# Reading an Omega Subunit Surface, One Round at a Time

Let's begin with a lysine. It sits on the target's surface just two positions before a valine, so a binder arriving here meets a positive charge and a greasy patch almost side by side. Keep that lysine in mind, because we return to it often.

The target is the omega subunit of a Bacillota DNA-directed RNA polymerase, a small subunit that helps the bacterial enzyme assemble. Our binder is an 86-residue minibinder with three helices. Everything here, structures and binding effects alike, is computed and would need experiments to confirm it.

Target sequence: MLYPSTNELMTKVDSRYTLVVAVAKRARQLIDGNEPKVKAPSLKPVSIATHEIVEDVVTYTPAVEEKDRKVNE

Starting binder sequence: SIEEYVDPLVYRKIKAAMERNPEEVISDLTSLAAILTKEISEDQAELAADPGDESVKGEVRAHQDLLKMTQAFLIVVRILLKEMNQ

The predicted pose of the binder on its target:
């Protein structure tokens, strides 16, 4: 398993700030006991979170864009 | 100005997020910095026990990049907080 580079992660988010927030929120979810969505080479929450982002199984939507994305509700 | 520490898109996003919910921004950034610091320390201990572990070396590099970004963003947040507390 190749480690996701910053450049690879940046293909999945619209900014470095979005990346950092997405990782922060997902790492906290994993610490709180949520199940990983990928098989990562590490059990560390940030490592798992970055692999999840690279594999397109999680995303973070900035709060400003949330109301524009209510089509599935 | 603080735009010199982060690109204009990042600055705009941090400023907008601080206007909406500064406590959430601070919580996200400070918790990530703490988690990254802990995970880097754990990785470095693993490398001391197995110096040839290329997987752990890669993780350290990626985590250090994220930590540098997080720390730069906290600098911007601290400046914005001073402006908001005036």
């Amino acid at each position: 398993m190749l480690y996701p580079s910053t450049n690879e992660l940046m293909t999945k988010v619209d900014s470095r700030y979005t990346l950092v927030v997405a990782v922060a929120k997902r790492a906290r979810q994993l610490i709180d006991g949520n199940e990983p969505k990928v098989k990562a080479p590490s059990l560390k929450p940030v490592s798992i979170a970055t692999h999840e982002i690279v594999e397109d199984v999680v995303t973070y939507t900035p709060a400003v864009e949330e109301k524009d994305r209510k089509v599935n509700e | 100005s603080i735009e010199e520490y982060v690109d204009p898109l990042v600055y705009r996003k941090i400023k907008a997020a601080m206007e909406r919910n500064p406590e959430e921004v601070i919580s996200d950034l400070t918790s990530l910095a703490a988690i990254l610091t802990k995970e880097i320390s754990e990785d470095q201990a693993e490398l001391a026990a197995d110096p040839g572990d290329e997987s752990v070396k890669g993780e350290v590099r990626a985590h250090q990049d994220l930590l540098k970004m997080t720390q730069a963003f906290l600098i911007v947040v601290r400046i914005l907080l001073k402006e908001m507390n005036q």

The lysine is target Lys44, and the valine is Val46. In the starting model, binder helix 2 brings Glu39, Glu42, Asp43 and Glu46 to Lys44. Helix 1 lies near target Asp14, Ser15 and Tyr17, and helix 3 runs past Tyr3, Thr6, Arg16 and Leu19. Each round makes three changes to the baseline, the best design so far. Try to guess each result before I give it.

## Round 1: E24K + L36Y + L66A

Two of these changes are on helix 2 and one, L66A, is on helix 3. Together they are predicted to bind much worse, so the baseline stays as it was. Binder Glu24 had a salt bridge with target Lys25, and Lys24 has no steady contact. Tyr36 still touches Val46, but Ala66 no longer reaches Leu19. Neighboring Asp28 also loses Lys25. Placing a lysine opposite a lysine probably hurts, though the round can't separate the three changes.

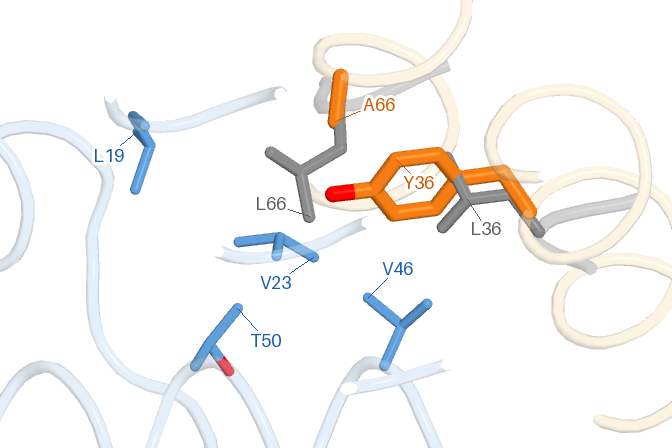
Close-up of L36Y and L66A near target Leu19, Val23, Val46 and Thr50, with old side chains in gray, new ones in orange and target residues in blue. The close-ups each come from a single predicted structure, whose polar contacts are dashed; the text counts only contacts that most of the models share.

## Round 2: D43Y + A62V + F73Q

Here one change is on helix 2 and two are on helix 3. The trio is computed to be favorable, and all three changes carry forward into the baseline. Asp43 had a salt bridge with Lys44; Tyr43 keeps contact with that lysine and adds hydrogen bonds to Ser42 and Ser47. Val62 now rests against Ser5. Phe73 had lain against Arg16, Tyr17 and Val20, while Gln73 keeps Tyr17 and hydrogen-bonds to the backbone of Arg16. Tyrosine may suit position 43 because it offers both a ring and a hydroxyl, but the gain belongs to the set.

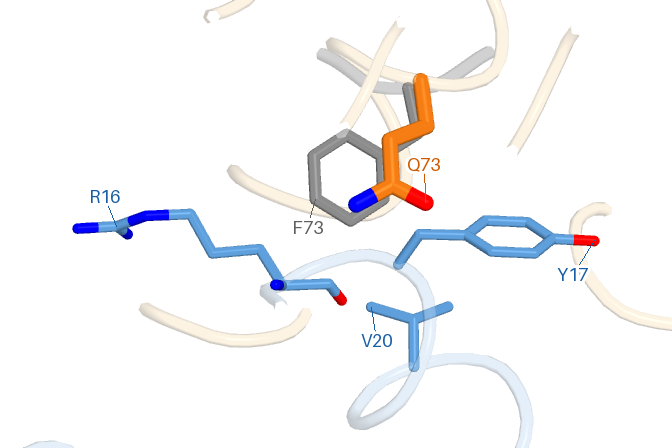
Close-up of F73Q near target Arg16, Tyr17 and Val20.

## Round 3: K13Q + Y43E + Q73M

This round touches all three helices. It is predicted to bind about as well as the baseline, which stays. Lys13 had a salt bridge with Asp14; Gln13 instead hydrogen-bonds to Ser15 and Thr18, still touching Tyr17. Glu43 keeps Lys44 but loses both serine hydrogen bonds. Met73 regains Arg16, Tyr17 and Val20. Contacts are traded rather than simply lost, which may be why little changes overall.

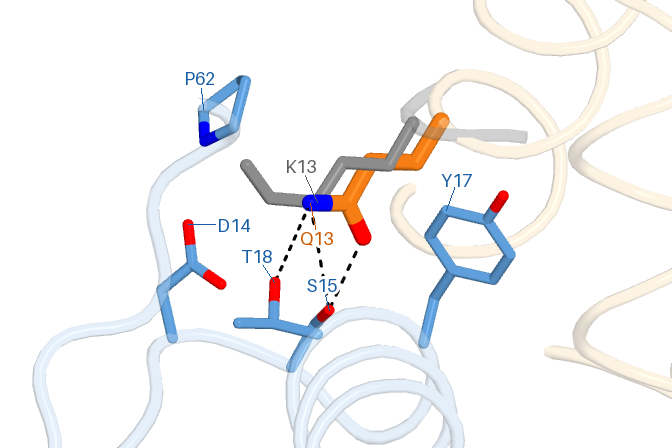
Close-up of K13Q near target Asp14, Ser15, Tyr17, Thr18 and Pro62.

## Round 4: L9K + R12L + E39K

Two helix 1 changes join one in the middle of helix 2. The combination is computed to be strongly unfavorable, and the baseline is kept. Lys9 swaps a contact with Ser15 for a hydrogen bond to the backbone of Asp14, while position 12 has no steady target contact before or after. Glu39 had touched Lys44 and Val46 and hydrogen-bonded to Val46's backbone; Lys39 puts a second positive charge near Lys44. That repulsion is a likely contributor.

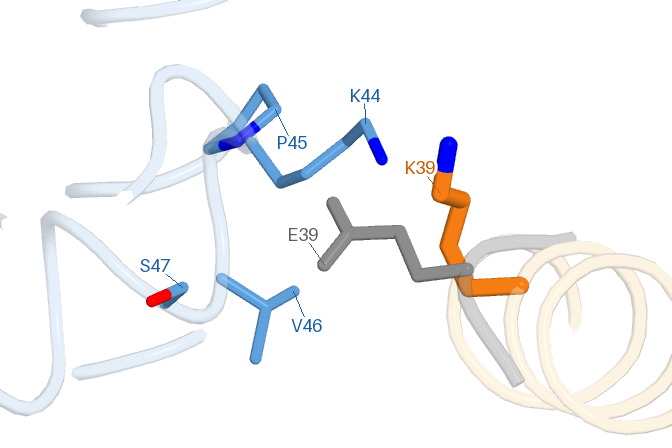
Close-up of E39K near target Lys44, Pro45, Val46 and Ser47.

## Round 5: K13F + E46R + E54P

Now a charge becomes a ring, an acid becomes a base, and a proline enters helix 3. The predicted binding is roughly unchanged, so nothing carries forward. Phe13 gives up the salt bridge but still lies against Asp14, Ser15 and Tyr17. Arg46 loses its salt bridge with Lys44 and hydrogen-bonds to the backbone of Ser42, despite the like charge nearby. Position 54 makes only slight contact with Tyr3 either way. Glu42 and Tyr43 still engage Lys44, which may soften the loss at 46.

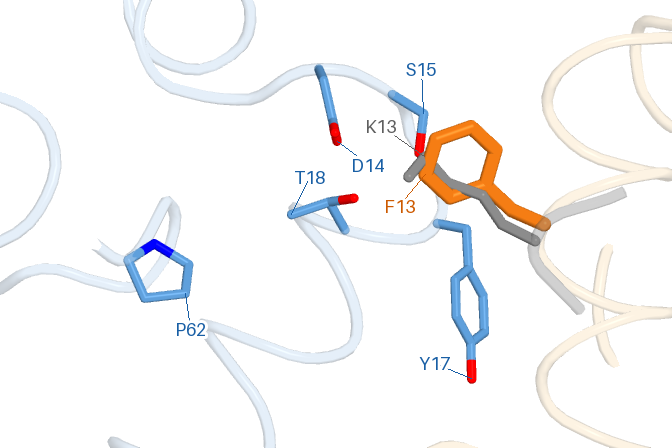
Close-up of K13F near target Asp14, Ser15, Tyr17, Thr18 and Pro62.

## Round 6: E24N + E39K + E59D

Two helix 2 acids are replaced, and a helix 3 acid is shortened. This set is predicted to bind much worse than the baseline, which remains in place. Asn24 keeps only a faint contact with Lys25 and no salt bridge. Lys39 loses Glu39's contacts with Val46 and nearly all of those with Lys44. Asp59 touches Tyr3 but gives up Glu59's hydrogen bonds to Ser47 and His51. Lost charge pairing is a plausible cause, though the three effects stay tangled.

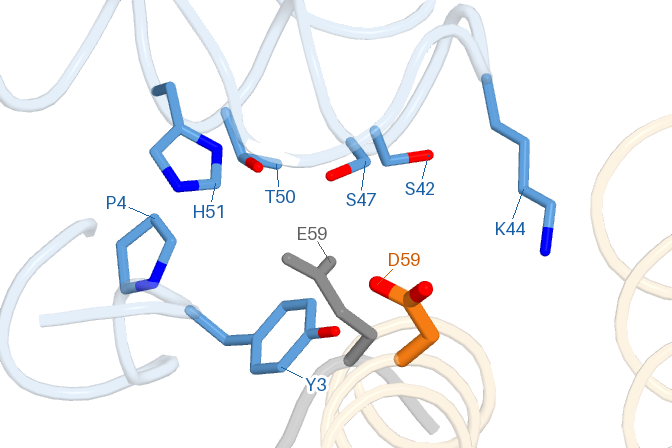
Close-up of E59D near target Tyr3, Pro4, Ser42, Lys44, Ser47, Thr50 and His51.

## Round 7: K13Y + E39G + V62A

The next trio puts a ring at 13 and smaller residues at 39 and 62. It is computed to be unfavorable, and the baseline holds. Tyr13 keeps Asp14, Ser15 and Tyr17 and hydrogen-bonds to Asp14, so nothing obvious is lost there. Gly39 has no side chain with which to replace Glu39's contacts, and only a trace of Lys44 remains. Ala62 shifts from Ser5 to Tyr3. The empty space at 39 looks the likelier problem, but that is an inference.

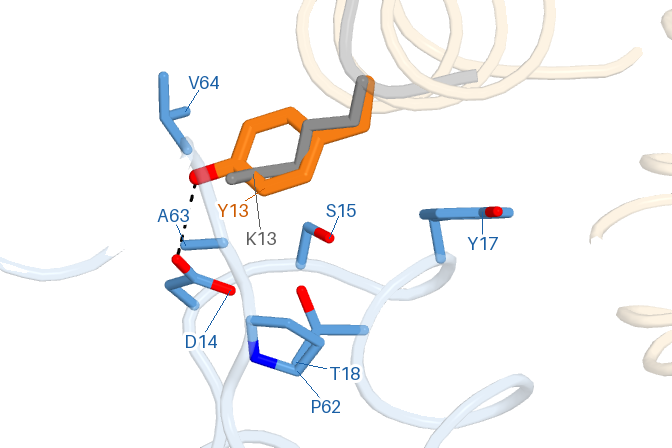
Close-up of K13Y near target Asp14, Ser15, Tyr17, Thr18, Pro62, Ala63 and Val64.

## Round 8: V10T + S27Y + S55Y

Each helix receives one change. The result is predicted to bind better, and all three changes join the baseline. Thr10 touches Tyr17 where Val10 touched Arg16. Tyr27 settles against Arg28, which Ser27 hardly met. The largest shift in contacts is at 55: Ser55 made slight contact with Tyr3, whereas Tyr55 reaches Met1, Tyr3, Pro41 and Ser42 and hydrogen-bonds to His51. A large aromatic probably suits this mixed pocket, though the round alone can't credit it.

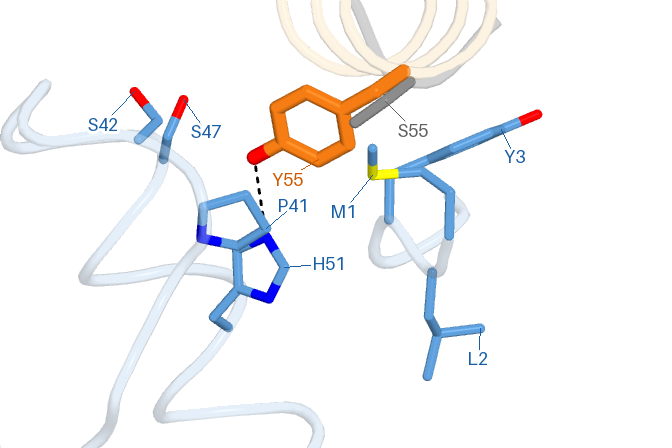
Close-up of S55Y near target Met1, Leu2, Tyr3, Pro41, Ser42, Ser47 and His51.

## Round 9: K13R + D65E + K68Q

These are conservative swaps, one on helix 1 and two on helix 3. Predicted binding barely moves, and the baseline stays. Arg13 keeps the salt bridge with Asp14 and the contact with Tyr17, though it loses Ser15. Glu65 retains the hydrogen bond to Thr6. Position 68 has no steady target contact in either form. Preserving charge at 13 and 65 fits the flat result.

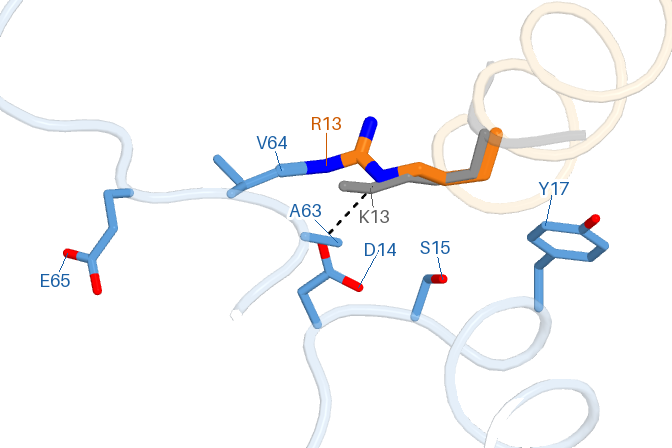
Close-up of K13R near target Asp14, Ser15, Tyr17, Ala63, Val64 and Glu65.

## Round 10: Y43T + Y55M + H63D

Two tyrosines and a histidine are replaced. The trio is predicted to bind worse, so the baseline is unchanged. Thr43 loses both serine hydrogen bonds and most contact with Lys44. Met55 holds Tyr3 and Pro41 but not Met1, Ser42 or the hydrogen bond to His51. Asp63 gives up Ser47 and nearly all of Val46. Reduced reach at 43 and 55 is a reasonable explanation, with 63 possibly adding to it.

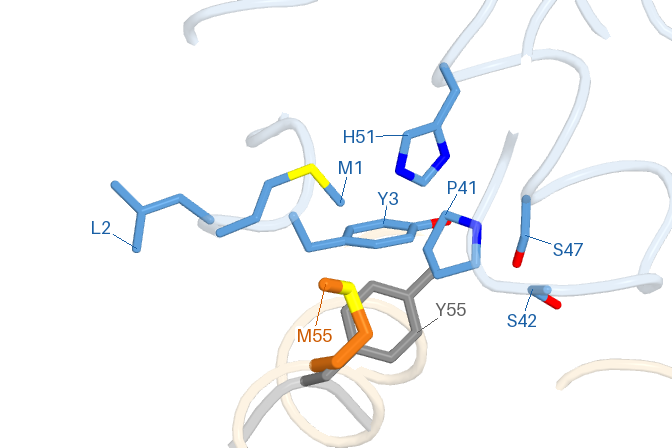
Close-up of Y55M near target Met1, Leu2, Tyr3, Pro41, Ser42, Ser47 and His51.

## Round 11: L9M + Y11A + K13R

All three changes are on helix 1. They are computed to be close to neutral, and none is adopted. Met9 has only light contact with Asp14 and Ser15. Residue 11 has no steady target contact as tyrosine or alanine. Arg13 again keeps Asp14 and Tyr17. With the charge pair intact, it seems reasonable that little changes.

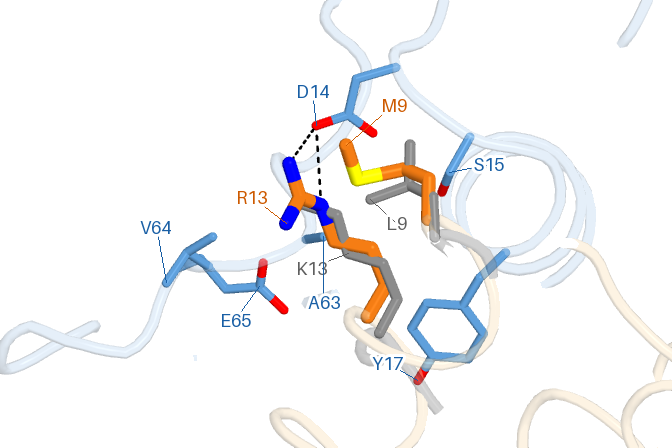
Close-up of K13R and L9M near target Asp14, Ser15, Tyr17, Ala63, Val64 and Glu65.

## Round 12: Y27L + D65E + T70S

One helix 2 change meets two on helix 3. The modelled binding is again about level with the baseline, which stays. Leu27 still touches Arg28, Glu65 still hydrogen-bonds to Thr6, and position 70 meets Val20 only lightly before and after. The main contacts survive, in keeping with the result.

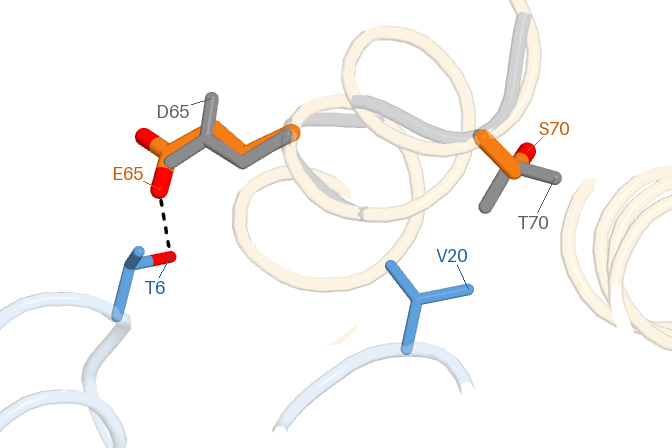
Close-up of D65E and T70S near target Thr6 and Val20.

## Round 13: Y27E + G58S + L66M

Position 27 changes again, alongside two helix 3 residues. No clear difference in binding is predicted, and the baseline remains. Glu27 nearly loses Arg28, while Ser58 gains contact with Tyr3. Met66 leaves Leu19 for Val23 and Thr50. Methionine is still large and greasy, which may be why this swap is tolerated.

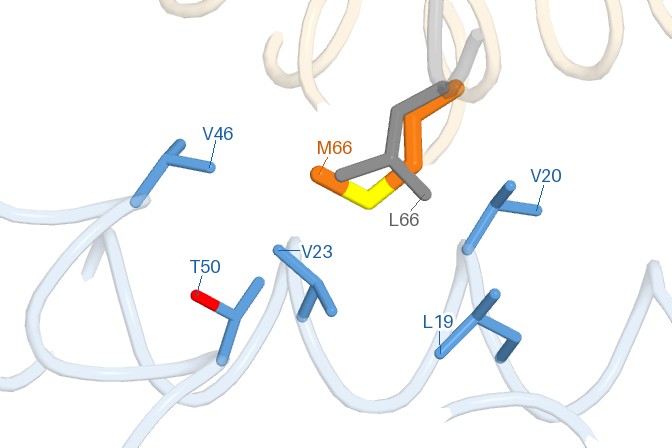
Close-up of L66M near target Leu19, Val20, Val23, Val46 and Thr50.

## Round 14: K13Q + Y43D + Q73F

Two of these changes restore starting residues, Asp43 and Phe73. Predicted binding is about the same, so the baseline keeps its tyrosine and glutamine. Gln13 hydrogen-bonds to Asp14 and Ser15 but loses Tyr17. Asp43 regains the salt bridge with Lys44 in place of the serine hydrogen bonds, and Phe73 again covers Arg16, Tyr17 and Val20. One workable set of contacts appears to replace another.

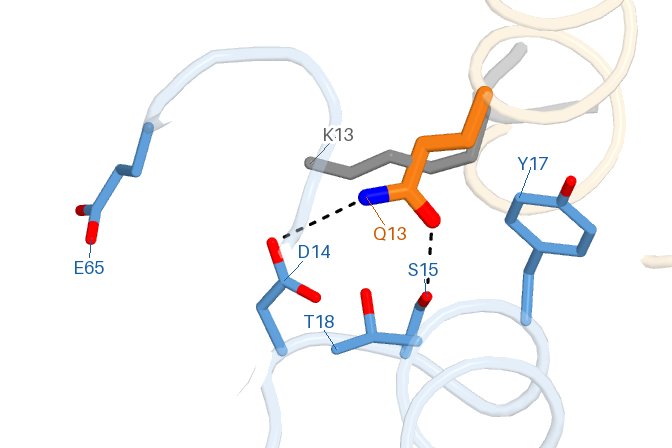
Close-up of K13Q near target Asp14, Ser15, Tyr17, Thr18 and Glu65.

## Round 15: Y43D + Y55S + V62A

This round returns three positions to their starting residues. It is computed to be unfavorable, and the baseline stands. Asp43 recovers its salt bridge with Lys44, but Ser55 keeps only faint contact with Leu2 and Pro41, and Ala62 only grazes Tyr3 and Pro4. The smaller side chains at 55 and 62 probably leave surface uncovered, though their shares can't be divided.

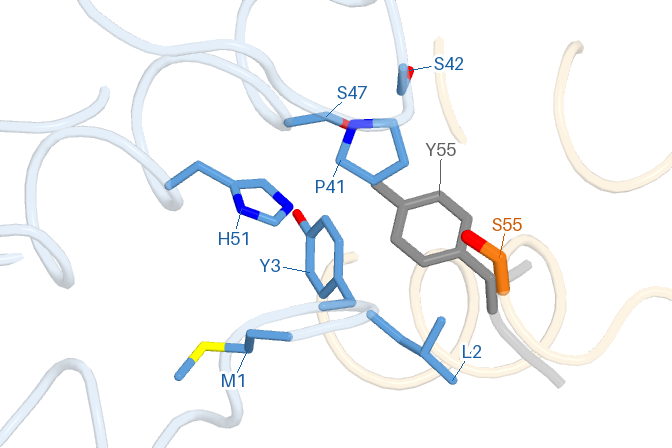
Close-up of Y55S near target Met1, Leu2, Tyr3, Pro41, Ser42, Ser47 and His51.

## Round 16: Y55W + M69D + Q73D

A larger ring arrives with two new acids, all on helix 3. The set is predicted to bind much worse, and the baseline is retained. Trp55 covers Leu2, Tyr3, Pro41 and Ser42 but loses His51. Asp69 and Asp73 both form salt bridges with Arg16, while binder Asp7 loses its own and Met69's contact with Leu19 disappears. The new salt bridges don't explain the drop; crowding several acids around one arginine may be part of it.

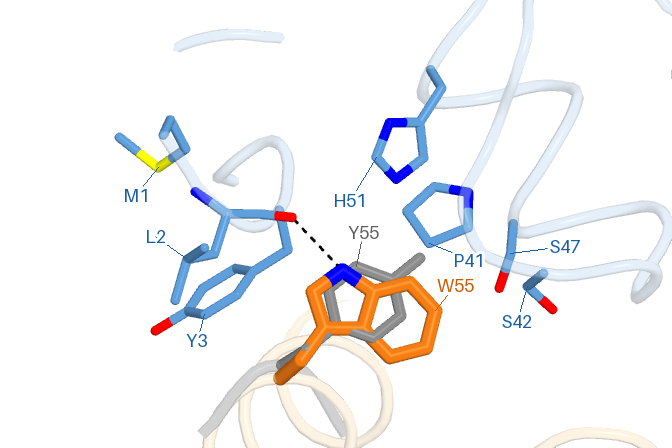
Close-up of Y55W near target Met1, Leu2, Tyr3, Pro41, Ser42, Ser47 and His51.

## Round 17: L9M + K13R + Y43D

The last round pairs two helix 1 changes with a return to Asp43. Binding is predicted to be essentially unchanged, so the baseline is kept. Met9 touches Asp14 and Ser15 lightly. Arg13 has salt bridges with Asp14 and Glu65, and Asp43 has one with Lys44. Those charge pairs may offset the lost hydrogen bonds of Tyr43.

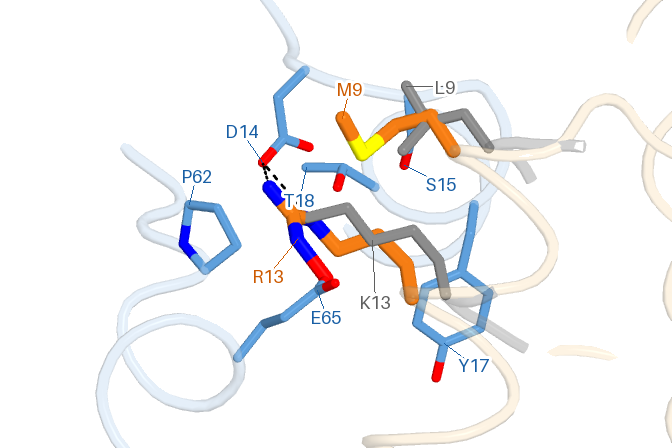
Close-up of K13R and L9M near target Asp14, Ser15, Tyr17, Thr18, Pro62 and Glu65.

## The design that remains

The overall best is the baseline set in round 8. It carries V10T + S27Y + D43Y + S55Y + A62V + F73Q and is predicted to bind much better than the start.

Final binder sequence: SIEEYVDPLTYRKIKAAMERNPEEVIYDLTSLAAILTKEISEYQAELAADPGDEYVKGEVRVHQDLLKMTQAQLIVVRILLKEMNQ

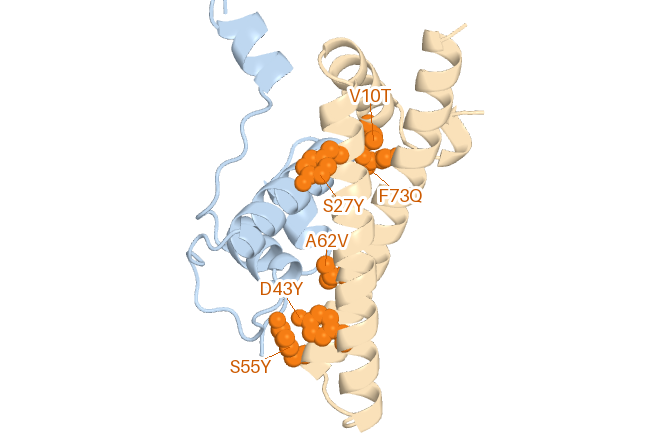
The whole final complex, with the target in pale blue, the binder in pale orange and the side chains that differ from the start as orange spheres.

## What this target wants from a binder

Around Lys44 and Val46, the predictions favor an acid at binder position 39. Both rounds with lysine there fall sharply and the one with glycine falls too, although other changes came along each time. Position 43 accepts tyrosine, glutamate or aspartate in near-neutral rounds, while threonine appears only in a worse one. Glu24, facing Lys25, is also worth keeping, since both rounds that replace it do much worse.

Around Tyr3, Pro41 and His51, tyrosine at 55 is the best-supported choice. Serine and methionine appear in worse rounds, and tryptophan's result is clouded by two added acids. Valine at 62 looks preferable to alanine, again only in combination.

Near Leu19, position 66 seems to need a large greasy side chain: methionine is tolerated, while alanine appears in a much worse round. By Arg16 and Tyr17, position 73 takes glutamine, methionine or phenylalanine, but adding acids at 69 and 73 together is best avoided.

Other positions are forgiving. Position 13 tolerates glutamine, phenylalanine and arginine, and position 27 takes tyrosine, leucine or glutamate with little predicted change. In short, the predictions favor acids facing the target's lysines, a tyrosine at 55 and greasy bulk at 66, with no lysine at 39.